Designing a nanobody against GspS

The target is GspS, a pilot lipoprotein of the type II secretion system in Enterobacterales: MRKNAWLFPLLLLVGCQQTVNKAPVPTASEQIKQLSALVAGSHYLQQQCKMNDIPDEDILLETALNSARNRGWDTTVPAYQVLAEQSQFRYNAILMDEGRENAAECSHLQLLLIDFLPAVRSNKGRL

The starting binder is a 113-residue nanobody: QVQLVESGGGLVQPGRSLRLSCAASGYIFKNYRIAWYRQAPGKQRELVASISILSKTDYADSVKGRFTISRDNGKNTVYLQMNSLKPEDTAVYYCNVPDLSYWGQGTQVTVSS

Co-folded model of the target and the binder:
Amino acid sequence: MRKNAWLFPLLLLVGCQQTVNKAPVPTASEQIKQLSALVAGSHYLQQQCKMNDIPDEDILLETALNSARNRGWDTTVPAYQVLAEQSQFRYNAILMDEGRENAAECSHLQLLLIDFLPAVRSNKGRL
Amino acid sequence: QVQLVESGGGLVQPGRSLRLSCAASGYIFKNYRIAWYRQAPGKQRELVASISILSKTDYADSVKGRFTISRDNGKNTVYLQMNSLKPEDTAVYYCNVPDLSYWGQGTQVTVSS
């Protein structure tokens, strides 16, 4: 009756009327990959870039787990038992690839982790 | 769904020891900080001890040197070894996962002559 999708530029969001707010939940393996990268990168900043406002790895792990739960991920499944080990593995990989106290990597990680570091810093001093 | 079950409480004389256990269902202990709290009658619940994901321990000043927290991730169990018990240690002791707000039902410890 109407050729109307064209006259709905204000309704170009018609395709967005699907409730697609929910991103697909990644696999547990991909979740661990993402979280361990956040922890390892923050660990490098703390240890190798001497950023004292970044807490120790215990708090990094807790913050990553809190972030996962806030995304709706189930952190109680068996796949999560490897998170600390995978985080250490990735930290060592950064050391192997970039070396210790690498200023360019310090700058790169600060930008890459810009959304994660505020949560990490707000948990500093937590015991 | 995770449940925490405390055990090992009882009535003991001052100077004696007790060992509390906290067992969990599921795969939670390895990835979480675990804490012991206590609440004496008429008092606020207070932190007694905690053990971090990487097994760093922390204690309330009133129990340092007398109490030891430990974990066995293979058994999903956290322990509180309580030595040199005093009447002031009388309380209900609770196991807790702070980040998940999971609490056990508590176990009574009474230290009395």

The site combines a helical surface of the target, including acidic E57, D58 and E62, hydrophobic L61 and L65, and R69, Y80 and Q81, with loop residues such as D56, T75, T76, R126 and L127. The binder meets it with all three binding loops, CDR1, CDR2 and CDR3. Numbering runs sequentially along each chain and follows no antibody scheme.

All structures and binding effects here are predictions from modelled interfaces, not measurements. Each design is made from, and compared with, the best so far, called the reference.

1. Is predicted binding diminished in the L100→Y variant? Yes, it is diminished. In the reference, the binder's CDR3 residue L100 rests against the target's R69. The tyrosine design has no reliable pose, so its contacts cannot be read, but a rigid ring may fit this spot less well than leucine. L100 stays.

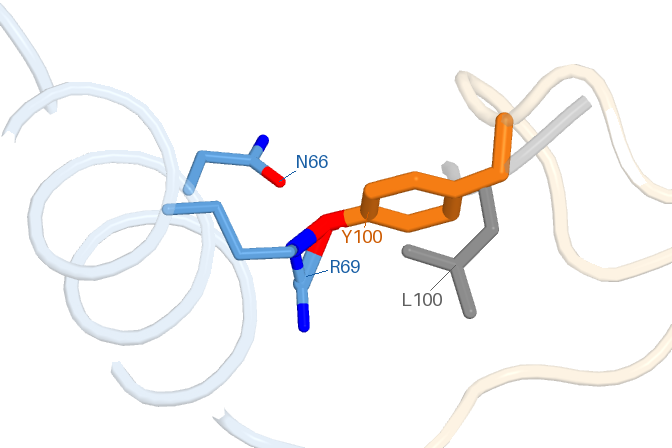
L100→Y beside the target's N66 and R69, with the old side chain in gray, the new one in orange and target residues in blue. Each close-up shows one of several predicted models, with close polar atoms joined by dashes; the description keeps to bonds found in a majority of the models.

2. Would you expect N31→W to push the binder's affinity up or down? Down, and by a long way in the prediction. The binder's N31, in CDR1, hydrogen-bonds to the backbone of the target's Y80. With tryptophan the complex cannot be modelled confidently, perhaps because so large a ring cannot stand in for a small amide close to the target's main chain.

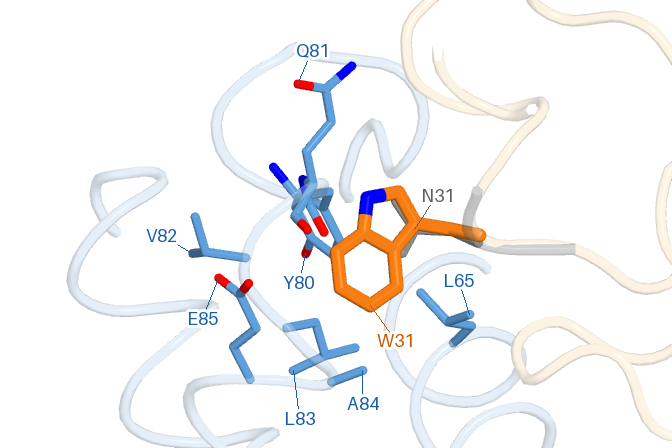
N31→W laid onto the reference pose, near the target's L65, Y80, Q81 and A84.

3. Would R33→G count as an affinity-maturing change? No, it severely erodes predicted affinity. The binder's R33, also in CDR1, forms a salt bridge with the target's E62 and lies against its L127. Glycine has no side chain for either job, which probably explains the loss, though the variant yields no trustworthy pose to inspect.

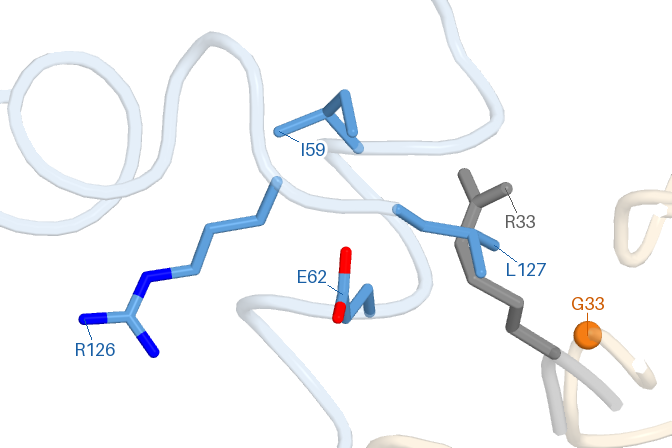
R33→G with the target's I59, E62, R126 and L127.

4. How would I28→Y change the binder's engagement with the target? Predicted engagement stays about the same. The binder's I28 in CDR1 touches the target's T76, whereas Y28 lies on P78 and Q81, and its neighbor Y27 moves from those residues to T76. Elsewhere, the binder's Y32 loses a hydrogen bond to the target's R69, while its D99 gains a salt bridge there and its R33 packs against E62. The exchanges seem to cancel, and the reference keeps I28.

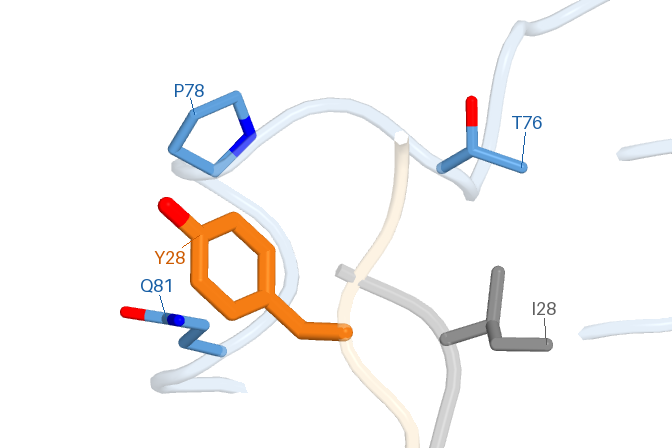
I28→Y with the target's T76, P78 and Q81.

5. What is the verdict on I53→R? It is predicted to be strongly detrimental. The binder's I53, in CDR2, sits against the target's L61 and E62, and its backbone hydrogen-bonds to the target's D58. Arginine might seem a good match for those acids, yet no dependable pose emerges. The position likely needs compact, hydrophobic packing more than a complementary charge.

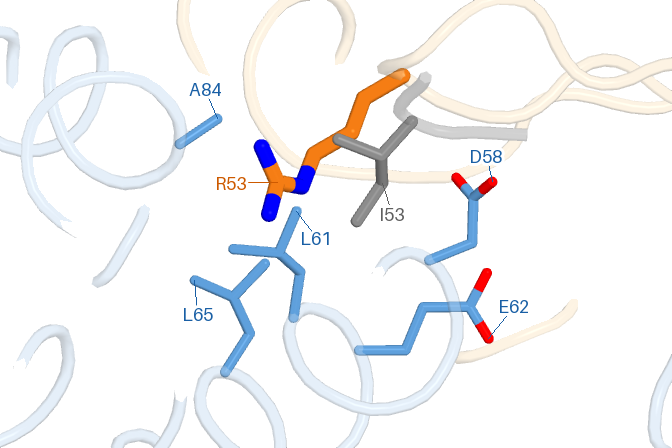
I53→R laid onto the reference pose, with the target's D58, L61, E62 and L65.

6. Does the L54→R variant show diminished binding in the model? Yes, it does. The binder's L54, next along CDR2, nestles against the target's E57, D58 and L61, with a backbone hydrogen bond to that D58. Arginine leaves the binding pose uncertain. Even among acidic residues, leucine's nonpolar surface appears to be worth more than a positive charge.

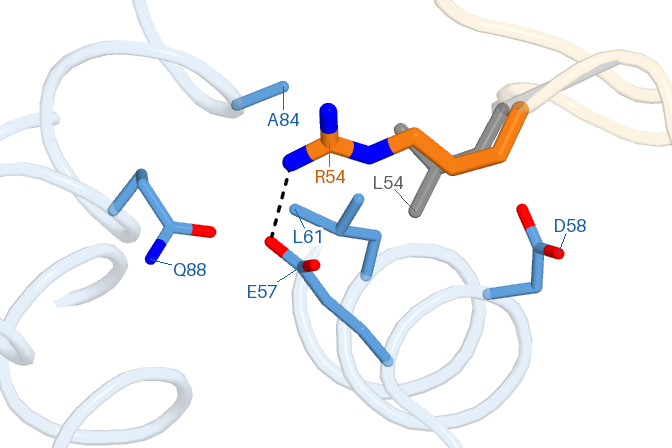
L54→R with the target's E57, D58 and L61.

7. What is your view: does I28→L move affinity up or down? Neither, the prediction suggests. The binder's isoleucine packs against the target's T76, while leucine only grazes it. Since both this and the tyrosine substitution make little difference, that contact probably contributes little in this reference, which remains unchanged.

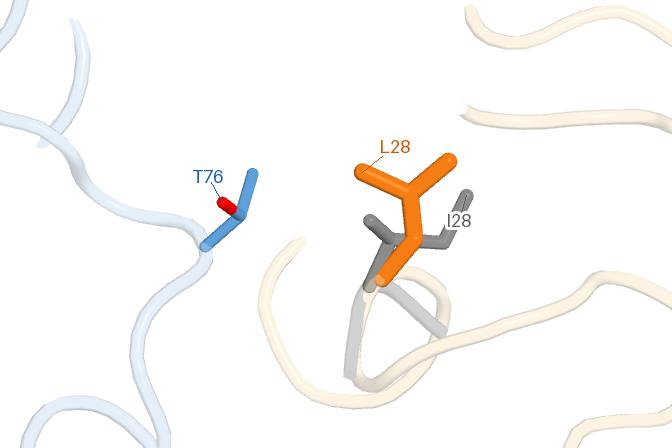
I28→L beside the target's T76.

8. Could R33→N be considered affinity-maturing? No, predicted affinity falls, though less steeply than with glycine. Asparagine is polar but short and uncharged, so it cannot reproduce the binder's salt bridge to the target's E62 and is unlikely to reach L127. The pose is again unresolved. Both substitutions point to a need for arginine's length, its charge or both.

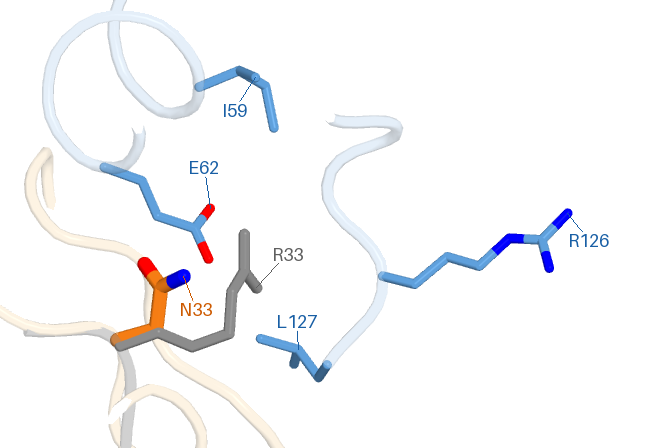
R33→N with the target's E62, R126 and L127.

9. What would L54→N do to engagement with the target? It weakens the modelled engagement. Asparagine branches much as leucine does, but presents a polar amide where the binder had hydrocarbon against the target's E57, D58 and L61. No convincing pose is found. A similar shape, it seems, is not enough.

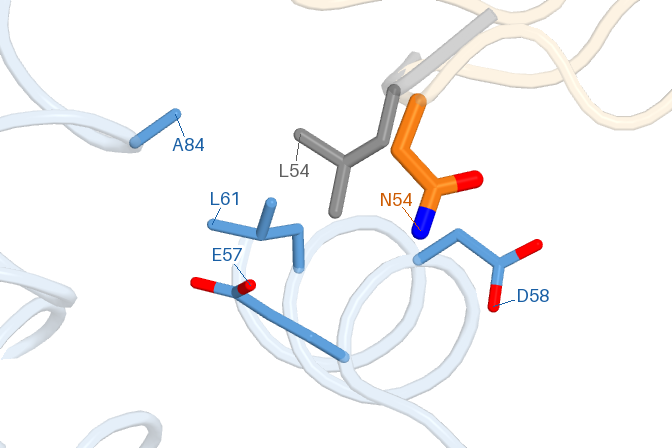
L54→N with the target's E57, D58, L61 and A84.

10. And the verdict on L54→T? It is detrimental in the prediction, and the binder's placement is unclear. Threonine is shorter than leucine and carries a hydroxyl, so it offers less nonpolar surface to the target's L61. Arginine, asparagine and threonine all falling short suggests that the binder's position 54 works through hydrophobic packing.

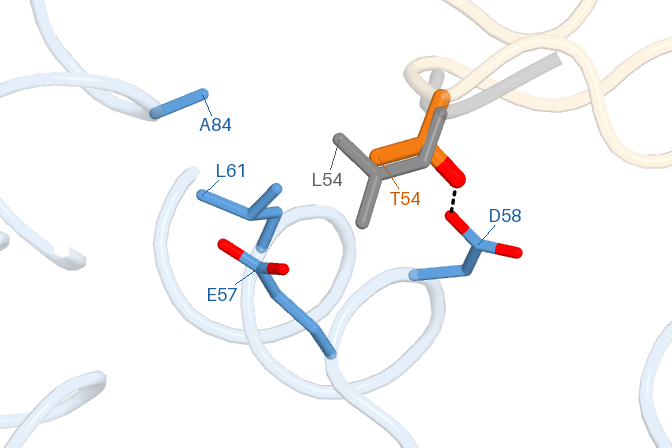
L54→T near the target's E57, D58 and L61.

11. Is computed binding diminished by L100→F? Yes, it is. The binder's F100 packs against the target's R69 just as leucine does, so the contacts alone do not explain the drop. They do show that tyrosine's hydroxyl is unlikely to be the whole problem at this position, since both rings fare worse than leucine.

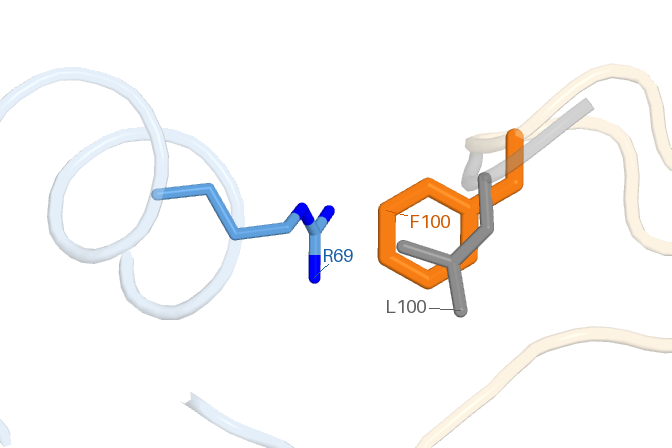
L100→F beside the target's R69.

12. Which way would you say D99→Y pushes affinity? Down, according to the model. The binder's D99, in CDR3, sits near the like charge of the target's E62 but forms a salt bridge with its R126. Tyrosine gives up both and leans on the target's N123. The binder's N31 and R33 gain contacts, while its Y27 leaves the target's P78 and Q81 and its I53 loses the backbone bond to the target's D58. The salt bridge may outweigh the repulsion, although these wider shifts blur the cause.

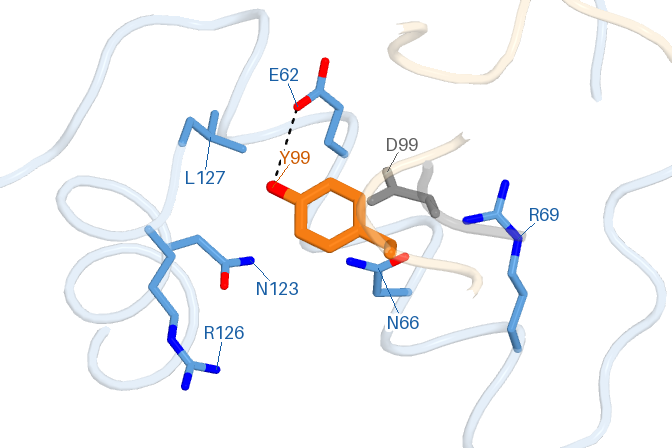
D99→Y with the target's E62, N123 and R126.

13. Would Y32→S qualify as an affinity-maturing change? Yes, it improves predicted affinity. The binder's Y32, in CDR1, hydrogen-bonds to the target's R69 and T75, whereas serine makes no lasting contact. The contacts therefore do not account for the gain, though a smaller residue might let the loop settle more comfortably. This design becomes the reference.

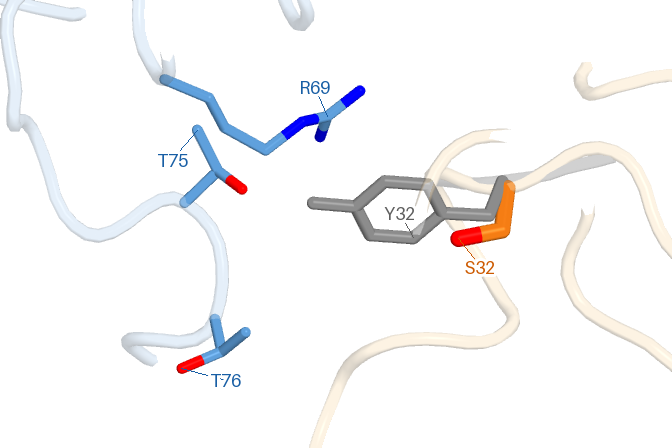
Y32→S with the target's R69, T75 and T76.

14. How would S52→R alter engagement with the target? It strengthens predicted engagement. The binder's S52, in CDR2, touches and hydrogen-bonds to the target's D58. Arginine gives up that bond but keeps the packing, adding a salt bridge to the target's D56 and a hydrogen bond to the backbone of its R126. The binder's R33 now packs against R126 too. A long, positive side chain seems well placed to span the acidic patch and the target's tail. The reference now carries Y32→S + S52→R.

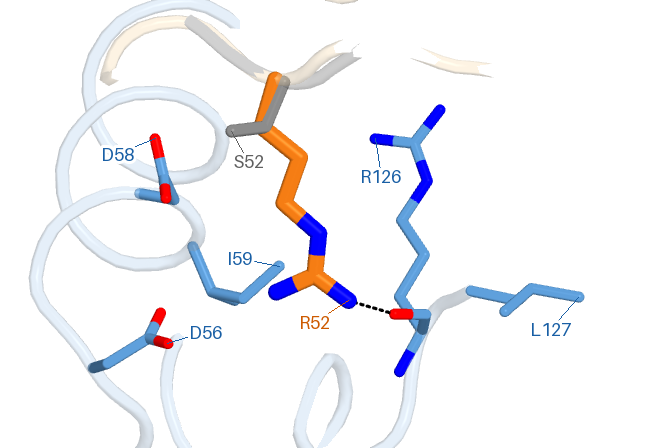
S52→R with the target's D56, D58 and R126.

15. What verdict would you give K30→L? The prediction is that it is detrimental. In the current reference, the binder's K30 in CDR1 packs on the target's Q81, hydrogen-bonds to its backbone and forms a salt bridge with E85. Leucine keeps only the packing, and the binder's R33 slips off the target's R126. Lysine's charged tip is probably what is missed, so K30 stays.

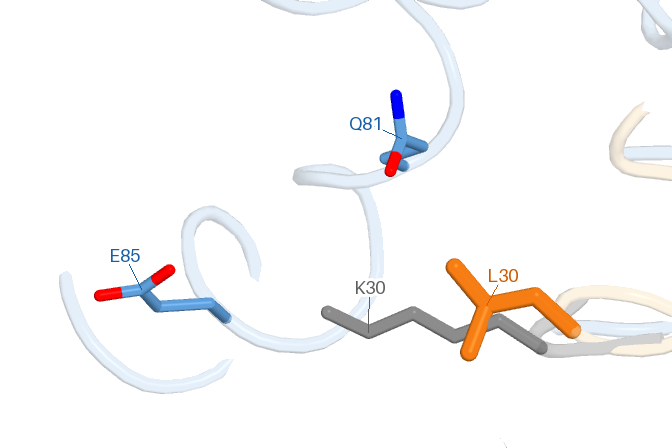
K30→L with the target's Q81 and E85.

16. Does N31→H diminish predicted binding? Yes, it does. The binder's N31 now touches the target's L65 as well as bonding to the backbone of Y80. Histidine packs against both residues, but its hydrogen bond goes to the backbone of the target's T75 instead. Together with the tryptophan result, this suggests that asparagine's small size and its bond to Y80 matter more than extra packing.

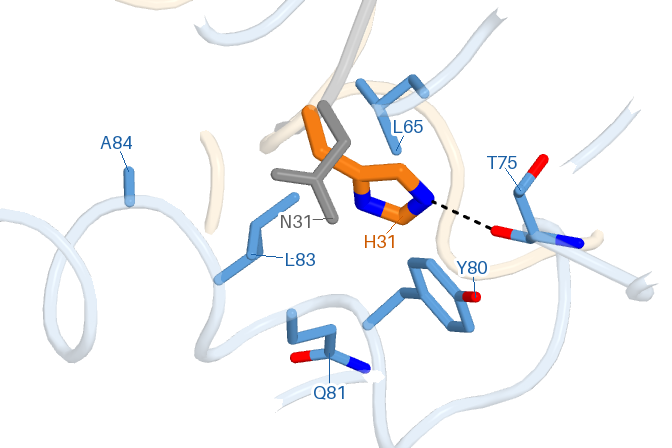
N31→H with the target's L65, T75 and Y80.

17. In your opinion, does S32→Y send affinity up or down? Predicted affinity goes down. Restoring the binder's tyrosine brings back its hydrogen bonds to the target's R69 and T75, but the salt bridge between the binder's K30 and the target's E85 disappears. The ring may hold CDR1 in a less favorable arrangement. Serine thus comes out ahead with either residue at position 52, and it is retained.

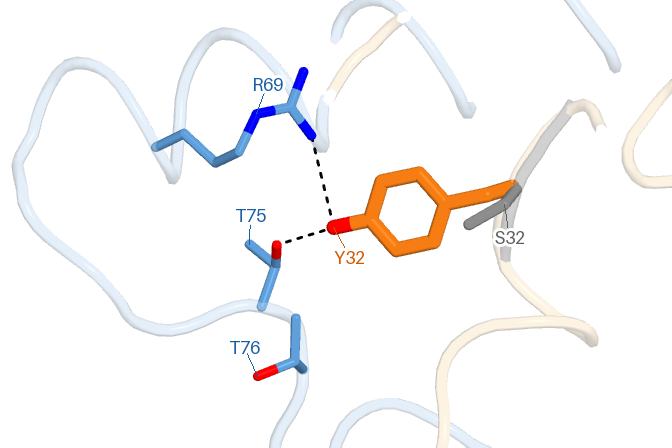
S32→Y with the target's R69, T75 and T76.

18. Would you class Y27→I as affinity-maturing? Yes, it raises computed affinity. The binder's Y27, in CDR1, lies against the target's Q81, while isoleucine has no persistent contact. Its neighbor I28, however, gains packing on the target's Y80 and Q81, even as the binder's I53 loses its backbone bond to the target's D58. Removing the ring plausibly makes room for I28. This design becomes the reference.

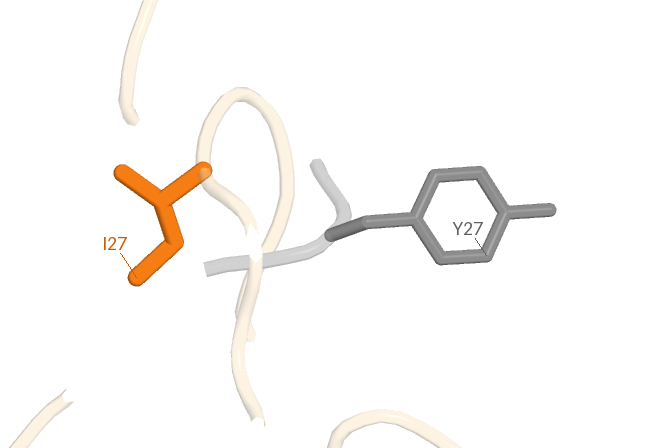
Y27→I with the old binder laid onto the new pose, where no target residue is close enough to be drawn.

The best design overall carries Y27→I + Y32→S + S52→R. It is predicted to bind far better than the start, with a confidently modelled interface: QVQLVESGGGLVQPGRSLRLSCAASGIIFKNSRIAWYRQAPGKQRELVASIRILSKTDYADSVKGRFTISRDNGKNTVYLQMNSLKPEDTAVYYCNVPDLSYWGQGTQVTVSS

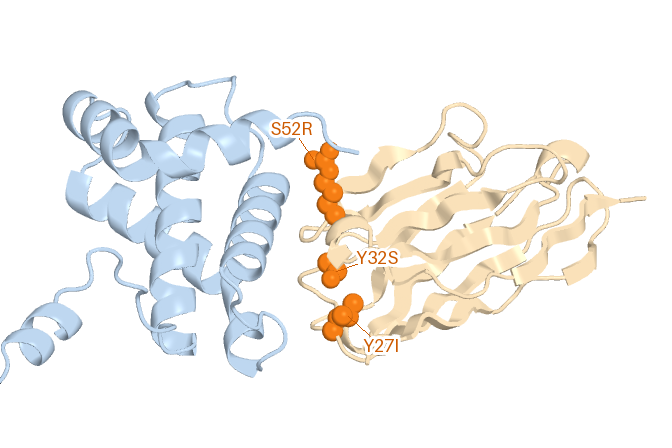
The final complex, with the target in pale blue, the binder in pale orange and the side chains that differ from the start as orange spheres.

So what does GspS want from a binder? The predictions favor a hydrophobic core, with the binder's I53 and L54 against the target's L61 and its acidic neighbors. Around that core they favor long, positive side chains. The binder's R33 pairs with the target's E62, its K30 bonds to the backbone of Q81, and its R52 reaches from the target's D58 to the backbone of R126. In the final model, the salt bridge to the target's D56 comes from the binder's K56.

The predictions also favor the binder's small, polar N31 against the backbone of the target's Y80, its acidic D99 opposite the target's R126, and its L100 against the target's R69. The binder's positions 27 and 32 do better as isoleucine and serine than as tyrosine, despite making no steady contact themselves. Position 28 is tolerant in the starting design, but its changes are untested alongside I27.

The changes to avoid, on these predictions, are arginine at the binder's position 53, polar or charged residues at 54, aromatic rings at 31, 99 or 100, and removal of the positive side chain at 30 or 33.